Design review of an antibody Fv against a chagasin-domain protein

The target was a proteinase inhibitor I42 chagasin domain-containing protein from Pseudomonadota, and the sequence used may represent one domain of it.

Target sequence: MIQDVPKGASTVDAEIGRTLEFALPGGGTTGYRWEARPADGVEVKRLPARPAAAFGSAAPDIFQVTPQRAGDIRLQLELRAPWQAQSAETRVVTLRTR

Starting Fv, heavy-chain and light-chain variable domains: VH: QVQLQQSGAELVRPGTSVKISCKASGYGFEESAVGWVKQRPGHGLEWIGDIIPGEDEINYNEKFKGKATLTADTSSSTAYMQLSSLTSEDSAVYFCATSVGGTIYWGQGTTLTVSS VL: DIQMTQSSSSFSVSLGDRTTITCKASEDVGIFFAWFQQKPGNAPRLLISGASKLQTGVPSRFSGSGSGKDYTLSITSLQTEDVATYYCQQLLPGSVTFGGGTKLEIK

Here is the predicted structure of the unmutated complex.
Amino acid sequence: MIQDVPKGASTVDAEIGRTLEFALPGGGTTGYRWEARPADGVEVKRLPARPAAAFGSAAPDIFQVTPQRAGDIRLQLELRAPWQAQSAETRVVTLRTR
Amino acid sequence: QVQLQQSGAELVRPGTSVKISCKASGYGFEESAVGWVKQRPGHGLEWIGDIIPGEDEINYNEKFKGKATLTADTSSSTAYMQLSSLTSEDSAVYFCATSVGGTIYWGQGTTLTVSS
Amino acid sequence: DIQMTQSSSSFSVSLGDRTTITCKASEDVGIFFAWFQQKPGNAPRLLISGASKLQTGVPSRFSGSGSGKDYTLSITSLQTEDVATYYCQQLLPGSVTFGGGTKLEIK
Repeated sequence: MIQDVPKGASTVDAEIGRTLEFALPGGGTTGYRWEARPADGVEVKRLPARPAAAFGSAAPDIFQVTPQRAGDIRLQLELRAPWQAQSAETRVVTLRTR
Repeated sequence: QVQLQQSGAELVRPGTSVKISCKASGYGFEESAVGWVKQRPGHGLEWIGDIIPGEDEINYNEKFKGKATLTADTSSSTAYMQLSSLTSEDSAVYFCATSVGGTIYWGQGTTLTVSS
Repeated sequence: DIQMTQSSSSFSVSLGDRTTITCKASEDVGIFFAWFQQKPGNAPRLLISGASKLQTGVPSRFSGSGSGKDYTLSITSLQTEDVATYYCQQLLPGSVTFGGGTKLEIK
């Protein structure tokens, strides 16, 4: 089941080897997209984009996230554009993995 | 070159229906949504809804549910908007638009006049 | 629904002057914000996306700024071709709302 990632920090219960799907608001015409920072102990896959809405209600950016170790794993998601060095927004998901 | 060509102006009586077309060219019709906007003097721009051709995913502004019906014909690369139960409040210019390559392309607009 | 308020519906500006147009969102819209220009008889044109990204072909005298709920479009050295109505837009997923528009006129 796809879960929306709230603003700021959040915690999600997870299991080693069990894939979770996270949704973030897509950038539409803005040129921004969400990117996951590399993190040890977790495999992250960005799903292919779906067609965007005409006026900016973009399809979500979907990430498949599979923990590879037990413990707390910090997944940092950044809203970025190629013309900016800094992210426009950061959201953090702590995977409490068993 | 991306182009959206809309059907011509309509003059109609209250209580009738009208169907406005938006013919697309210069991009993959199924690769981008077609959106619709209403513009009345003094009311600015109002979003009506979007349709993703081929998948037929439709998102409506709640204000226009029951008023507008969006469809698309992939064989002719044409999106349609039908407006039902017309009143004078439906008199407006209607635009279709699509997003390609990080910008928005617009049709030329269709003027609808509902006259009693 | 997210409401977009442009406090001035119109105002007159001298050629060559700097002018600003403001837009207030009822919620934090972040970078999910755009500005459009519409000249009489034409469809709208996207000027600025992502609150501050100038679209290709838009003169550099235009700029956008703002974050959260408060956004500004600036024109530094107004030209005759800038006579138009300017609309702000929020584009958070699931909804699209435009501001009421601000019409610029030349004195």

The site lay mainly on two target loops, one running from P25 to Y32 and the other from R50 to A58, with W83 on a further loop and L79 on a strand. Residues are numbered sequentially along each chain, without an antibody numbering scheme. All structures and outcomes came from a model's predictions, and none was measured. Each round was compared with the parent sequence, meaning the best design up to that point.

Round 1. Heavy-chain S99V, in CDR-H3, left predicted binding essentially unchanged. Serine had rested against target A54, and valine kept that contact while also reaching target T29. A small nonpolar branch fitted between the two loops but brought no evident advantage, so serine stayed.

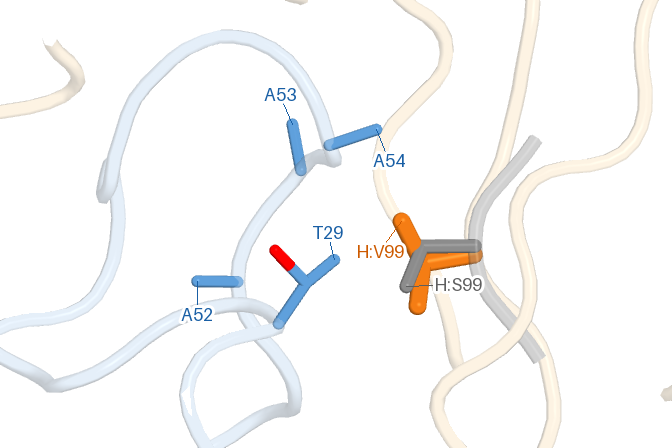
Heavy-chain S99V near target T29 and A52 to A54, with the old side chain in gray, the new one in orange and target residues in blue. Only one of the repeated predictions is pictured each time, with dashes for its possible hydrogen bonds; a bond that most other predictions lack is treated as absent in the text.

Round 2. Heavy-chain A97D, at the base of CDR-H3, was disfavored by the calculation. Both side chains touched target F55, but aspartate put a charge beside a ring otherwise surrounded by nonpolar residues such as heavy-chain V37, W47 and W106. Light-chain Q89 and S49 lost their hydrogen bonds to the backbone of target F55 and T29, and heavy-chain S99 left target A54. New contacts from light-chain F32 and F36 did not compensate. The cost of burying a charge was the likely cause, and alanine was kept.

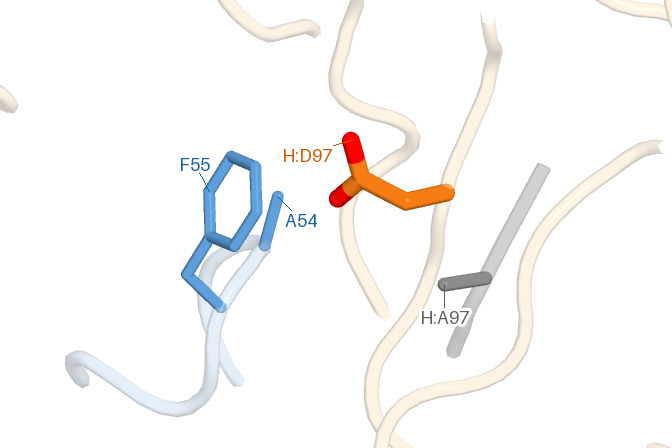
Heavy-chain A97D beside target A54 and F55.

Round 3. With light-chain F32D in CDR-L1 and K53N in CDR-L2, the Fv was far less likely to bind, by the model. F32 had lain against target P25 and L79, and K53 against target W83. The variant could not be placed reliably, so its contacts were unknown. Swapping a ring for a charge on a nonpolar patch and shortening the side chain beside the tryptophan could each have hurt. Neither replacement was kept.

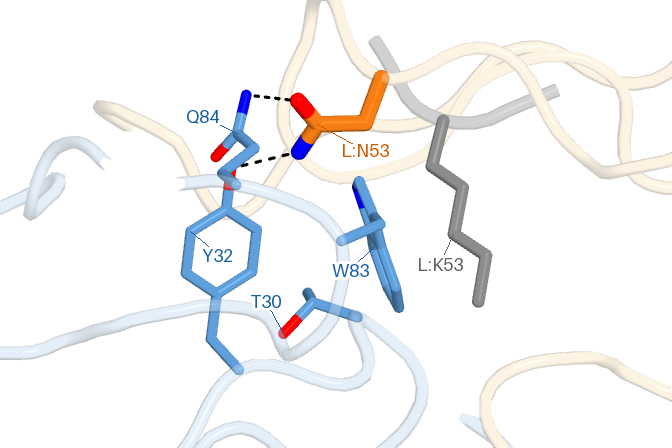
Light-chain K53N with target T30, Y32, W83 and Q84.

Round 4. Light-chain F32Y gave a predicted gain. Tyrosine preserved the ring's contacts with target P25 and L79 and added hydrogen bonds to the backbone of P25 and to target W34. Since the only chemical difference was a hydroxyl, the gain probably came from satisfying polar groups at the edge of the nonpolar patch without giving up any packing. This variant became the parent sequence.

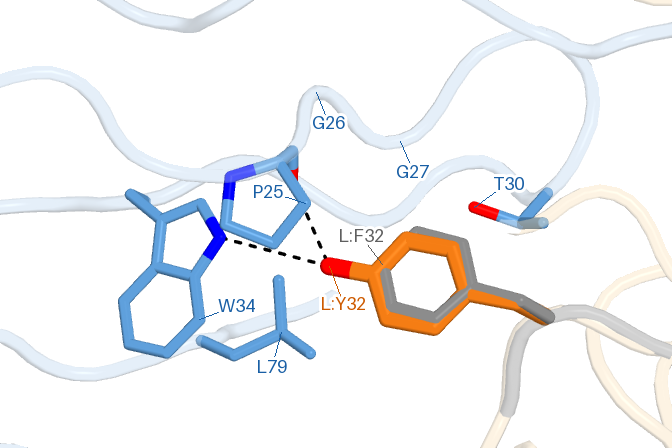
Light-chain F32Y among target P25, G26, G27, T30, W34 and L79.

Round 5. Heavy-chain E30Y in CDR-H1, combined with light-chain Y32A, produced a large predicted loss. E30 had only grazed target P51, whereas light-chain Y32 had supplied both ring packing and hydrogen bonds. The model found no dependable binding arrangement. Removing the ring was the more plausible cause, although the pairing left this unproven, and the parent sequence stood.

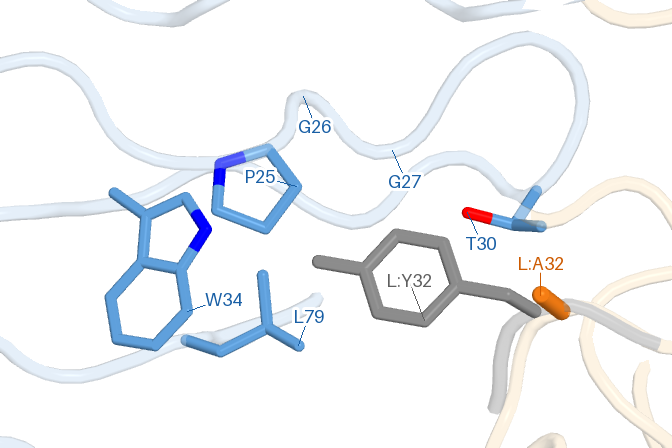
Light-chain Y32A with target P25, G26, G27, T30, W34 and L79.

Round 6. Heavy-chain S32R and A33F, neighbors in CDR-H1, made a poorer predicted binder. Arginine, like the serine before it, only brushed target P51 and A52. A33 had touched target A53 and formed a backbone-to-backbone hydrogen bond with target A52. Phenylalanine spread across A52 to A54, but that bond disappeared. The larger side chain may have kept the two backbones from meeting properly, though arginine could also have contributed. Both replacements were dropped.

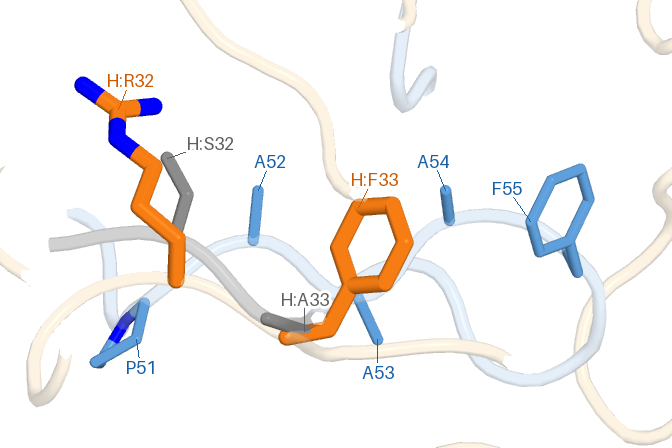
Heavy-chain A33F and S32R along target P51 to F55.

Round 7. Light-chain Y32W, together with L91Q in CDR-L3, brought neither a predicted gain nor a loss. Tryptophan still covered target P25 and L79 and also met target G26, with a hydrogen bond to the G26 backbone taking the place of tyrosine's bonds to P25 and W34. Glutamine lay against target G56 as leucine had. Another aromatic hydrogen-bond donor thus seemed acceptable at light-chain position 32, although opposing effects of the two replacements could have canceled. The parent sequence was retained.

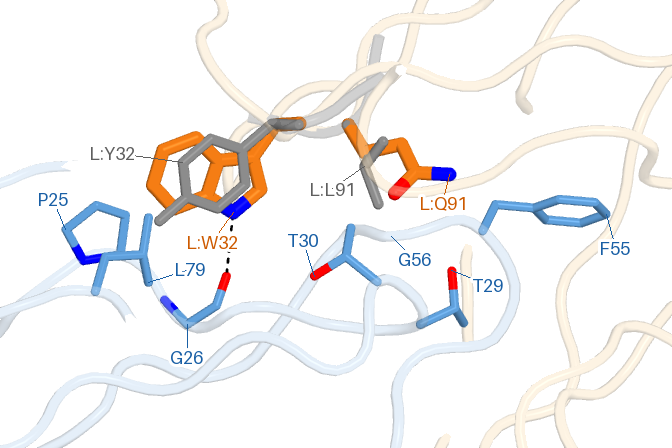
Light-chain Y32W and L91Q with target P25, G26, T29, T30, F55, G56 and L79.

Round 8. The calculation disfavored heavy-chain G35Y, at the end of CDR-H1. Glycine had made only faint contact with target A54 and F55, and tyrosine pressed against both. However, F55 lost its contacts with heavy-chain W47 and A97 and its backbone hydrogen bond from light-chain Q89. New contacts to target T29, G56 and S57 did not make up for this. The ring appeared to intrude on space that F55 needed, and glycine stayed.

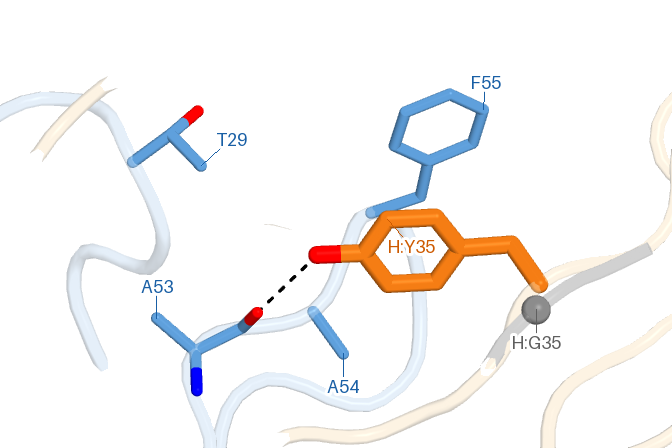
Heavy-chain G35Y near target T29, A53, A54 and F55.

Round 9. Light-chain Y32K, paired with G94Y in CDR-L3, gave a much poorer predicted binder. The complex was too uncertain for contacts to be read. A flexible, charged lysine was probably a poor substitute for the flat ring against target P25 and L79. G94 had been in slight contact with target S57, and a tyrosine there might also have crowded or reshaped the loop. Neither replacement was carried forward.

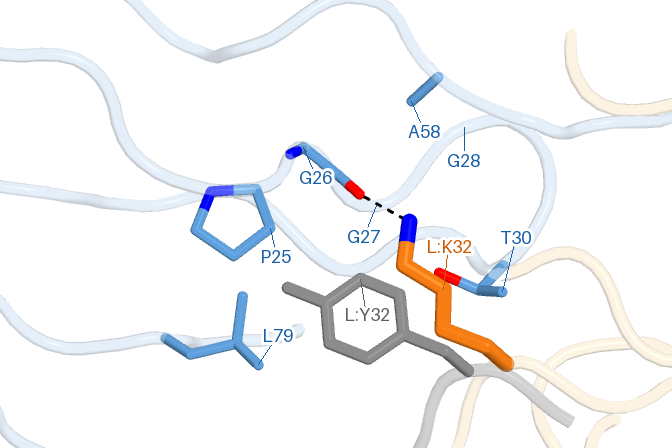
Light-chain Y32K with target P25 to G28, T30, A58 and L79.

Round 10. Light-chain P93L, in CDR-L3, was about as likely to bind as the parent sequence, by the model. Leucine held proline's contact with target P25 and extended to target P60. The position evidently accepted another nonpolar side chain, but the extra reach earned nothing, so proline remained.

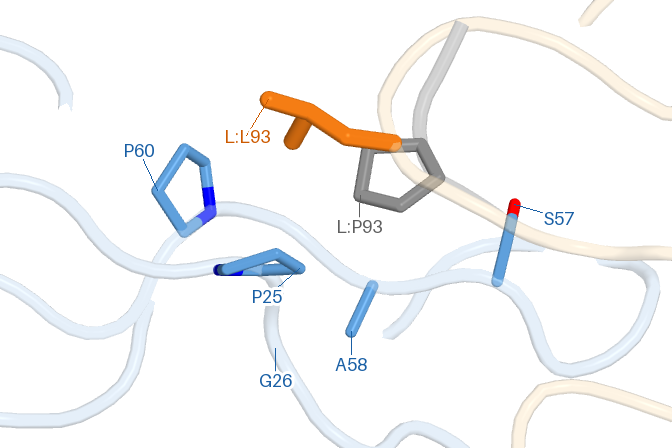
Light-chain P93L near target P25, G26, S57, A58 and P60.

Round 11. Light-chain Y32A, this time with S52D in CDR-L2, was strongly disfavored by the calculation. S52 had made no consistent contact with the target, while alanine removed the tyrosine's packing and hydrogen bonds. No reliable complex emerged, and the pair was discarded. Y32A had now accompanied a large predicted loss with two different peripheral partners, which strengthened the inference that the ring mattered.

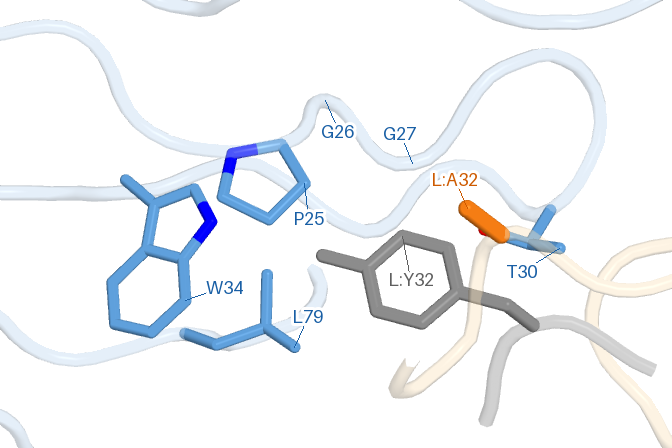
Light-chain Y32A beside target P25, G26, G27, T30, W34 and L79.

Round 12. A large predicted loss followed light-chain G50L, in CDR-L2. Glycine had sat just within reach of target T30 and Y32, and with leucine the model could not settle on a placement. There was probably too little room for the side chain, or the binder loop needed glycine's backbone freedom. Glycine was kept, having shown that a residue with little contact could still be hard to replace.

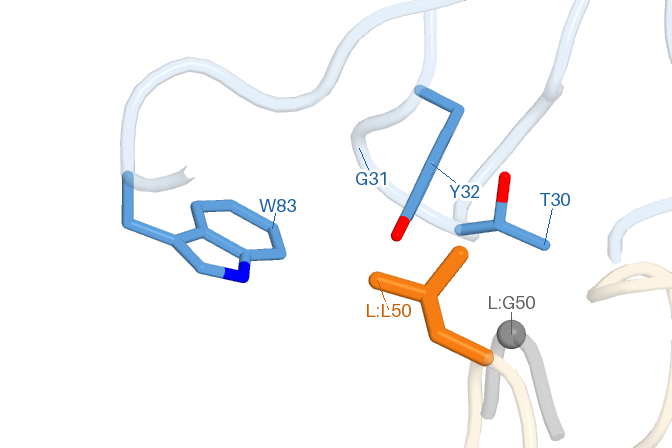
Light-chain G50L facing target T30, G31, Y32 and W83.

Round 13. Light-chain I31S in CDR-L1 and P93T in CDR-L3 made the Fv much less likely to bind, by the model. I31 had nestled against target T30, Y32 and L79, and P93 against target P25. The variant had no trustworthy pose to inspect. Both replacements put a hydroxyl where a nonpolar side chain had been. Round 10 had shown that proline itself was dispensable, which cast some suspicion on I31S, but threonine was not tested alone. The parent sequence stood.

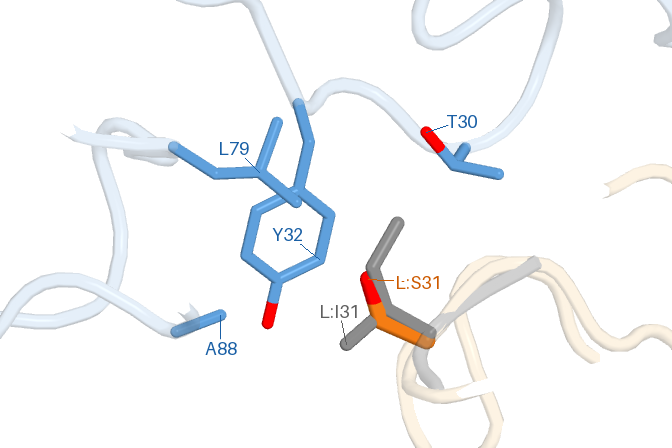
Light-chain I31S, laid onto the earlier design's pose, with target T30, Y32, L79 and A88.

Round 14. Heavy-chain A33G with light-chain I31V yielded a better predicted binder. Glycine gave up alanine's contact with target A53 but preserved the backbone hydrogen bond to target A52. Nearby, heavy-chain D50 gained contact with A53 and a hydrogen bond to the target A54 backbone, and heavy-chain E55 met target P51. Valine remained against target Y32 while releasing T30 and L79. Removing the alanine methyl may have let the target loop settle closer, with valine preserving enough nonpolar contact, but the two effects were not separated. Both replacements entered the parent sequence.

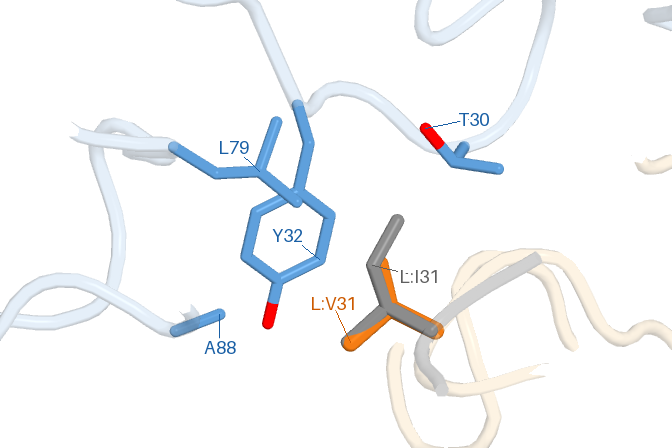
Light-chain I31V with target T30, Y32, L79 and A88.

Round 15. Heavy-chain G102T in CDR-H3 and light-chain K53R were together favored by the calculation. Threonine turned glycine's marginal contact with target T29 into real packing. Light-chain L46 and S49 also closed against T29, with S49 adding a hydrogen bond to it. Arginine lay against target W83 as lysine had, and its flat, charged end may have suited the indole ring better. The gain could have come from either site or both, and both replacements were kept.

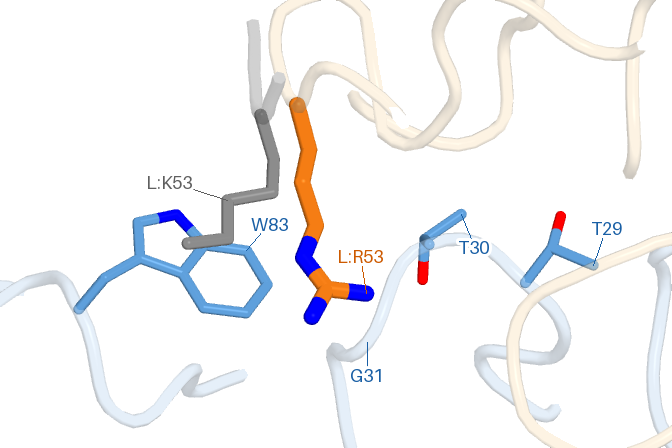
Light-chain K53R with target T29, T30, G31 and W83.

The design from round 15 was the best overall and a far better predicted binder than the starting Fv, with a confidently modelled interface. It carried heavy-chain A33G and G102T and light-chain I31V, F32Y and K53R.

Final sequence: VH: QVQLQQSGAELVRPGTSVKISCKASGYGFEESGVGWVKQRPGHGLEWIGDIIPGEDEINYNEKFKGKATLTADTSSSTAYMQLSSLTSEDSAVYFCATSVGTTIYWGQGTTLTVSS VL: DIQMTQSSSSFSVSLGDRTTITCKASEDVGVYFAWFQQKPGNAPRLLISGASRLQTGVPSRFSGSGSGKDYTLSITSLQTEDVATYYCQQLLPGSVTFGGGTKLEIK

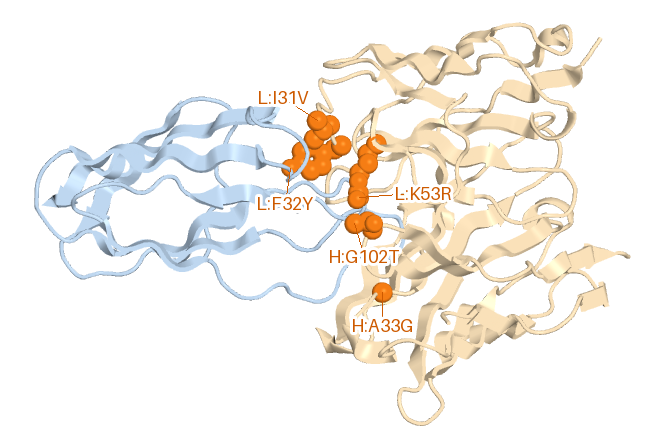
The whole final complex, with the target in pale blue, the binder in pale orange and side chains that differ from the start as orange spheres.

Taken together, the predictions favored a roomy, uncharged pocket for target F55, lined by heavy-chain V37, W47, A97, I104 and W106 and light-chain V96, with light-chain Q89 bonding to the F55 backbone. At light-chain position 32 they favored an aromatic ring able to donate a hydrogen bond, with tyrosine covering target P25 and L79 and reaching W34. The best design also had a small heavy-chain residue 33 allowing backbone pairing with target A52, a branched nonpolar light-chain residue 31 against target Y32, and a long basic light-chain residue 53 against target W83. Heavy-chain T102 and light-chain L46 and S49 enclosed target T29, while heavy-chain E55 and light-chain D28 formed salt bridges with target R50 and K7, although those bridges were never tested by replacement.

The predictions argued against a charge at heavy-chain position 97 and against bulk at heavy-chain position 35 or light-chain position 50. On the weaker evidence of paired replacements, they also disfavored losing the ring at light-chain position 32, enlarging heavy-chain position 33, and placing a small polar residue at light-chain position 31. Overall, they favored modest changes that preserved existing backbone hydrogen bonds and left room for the target's loops.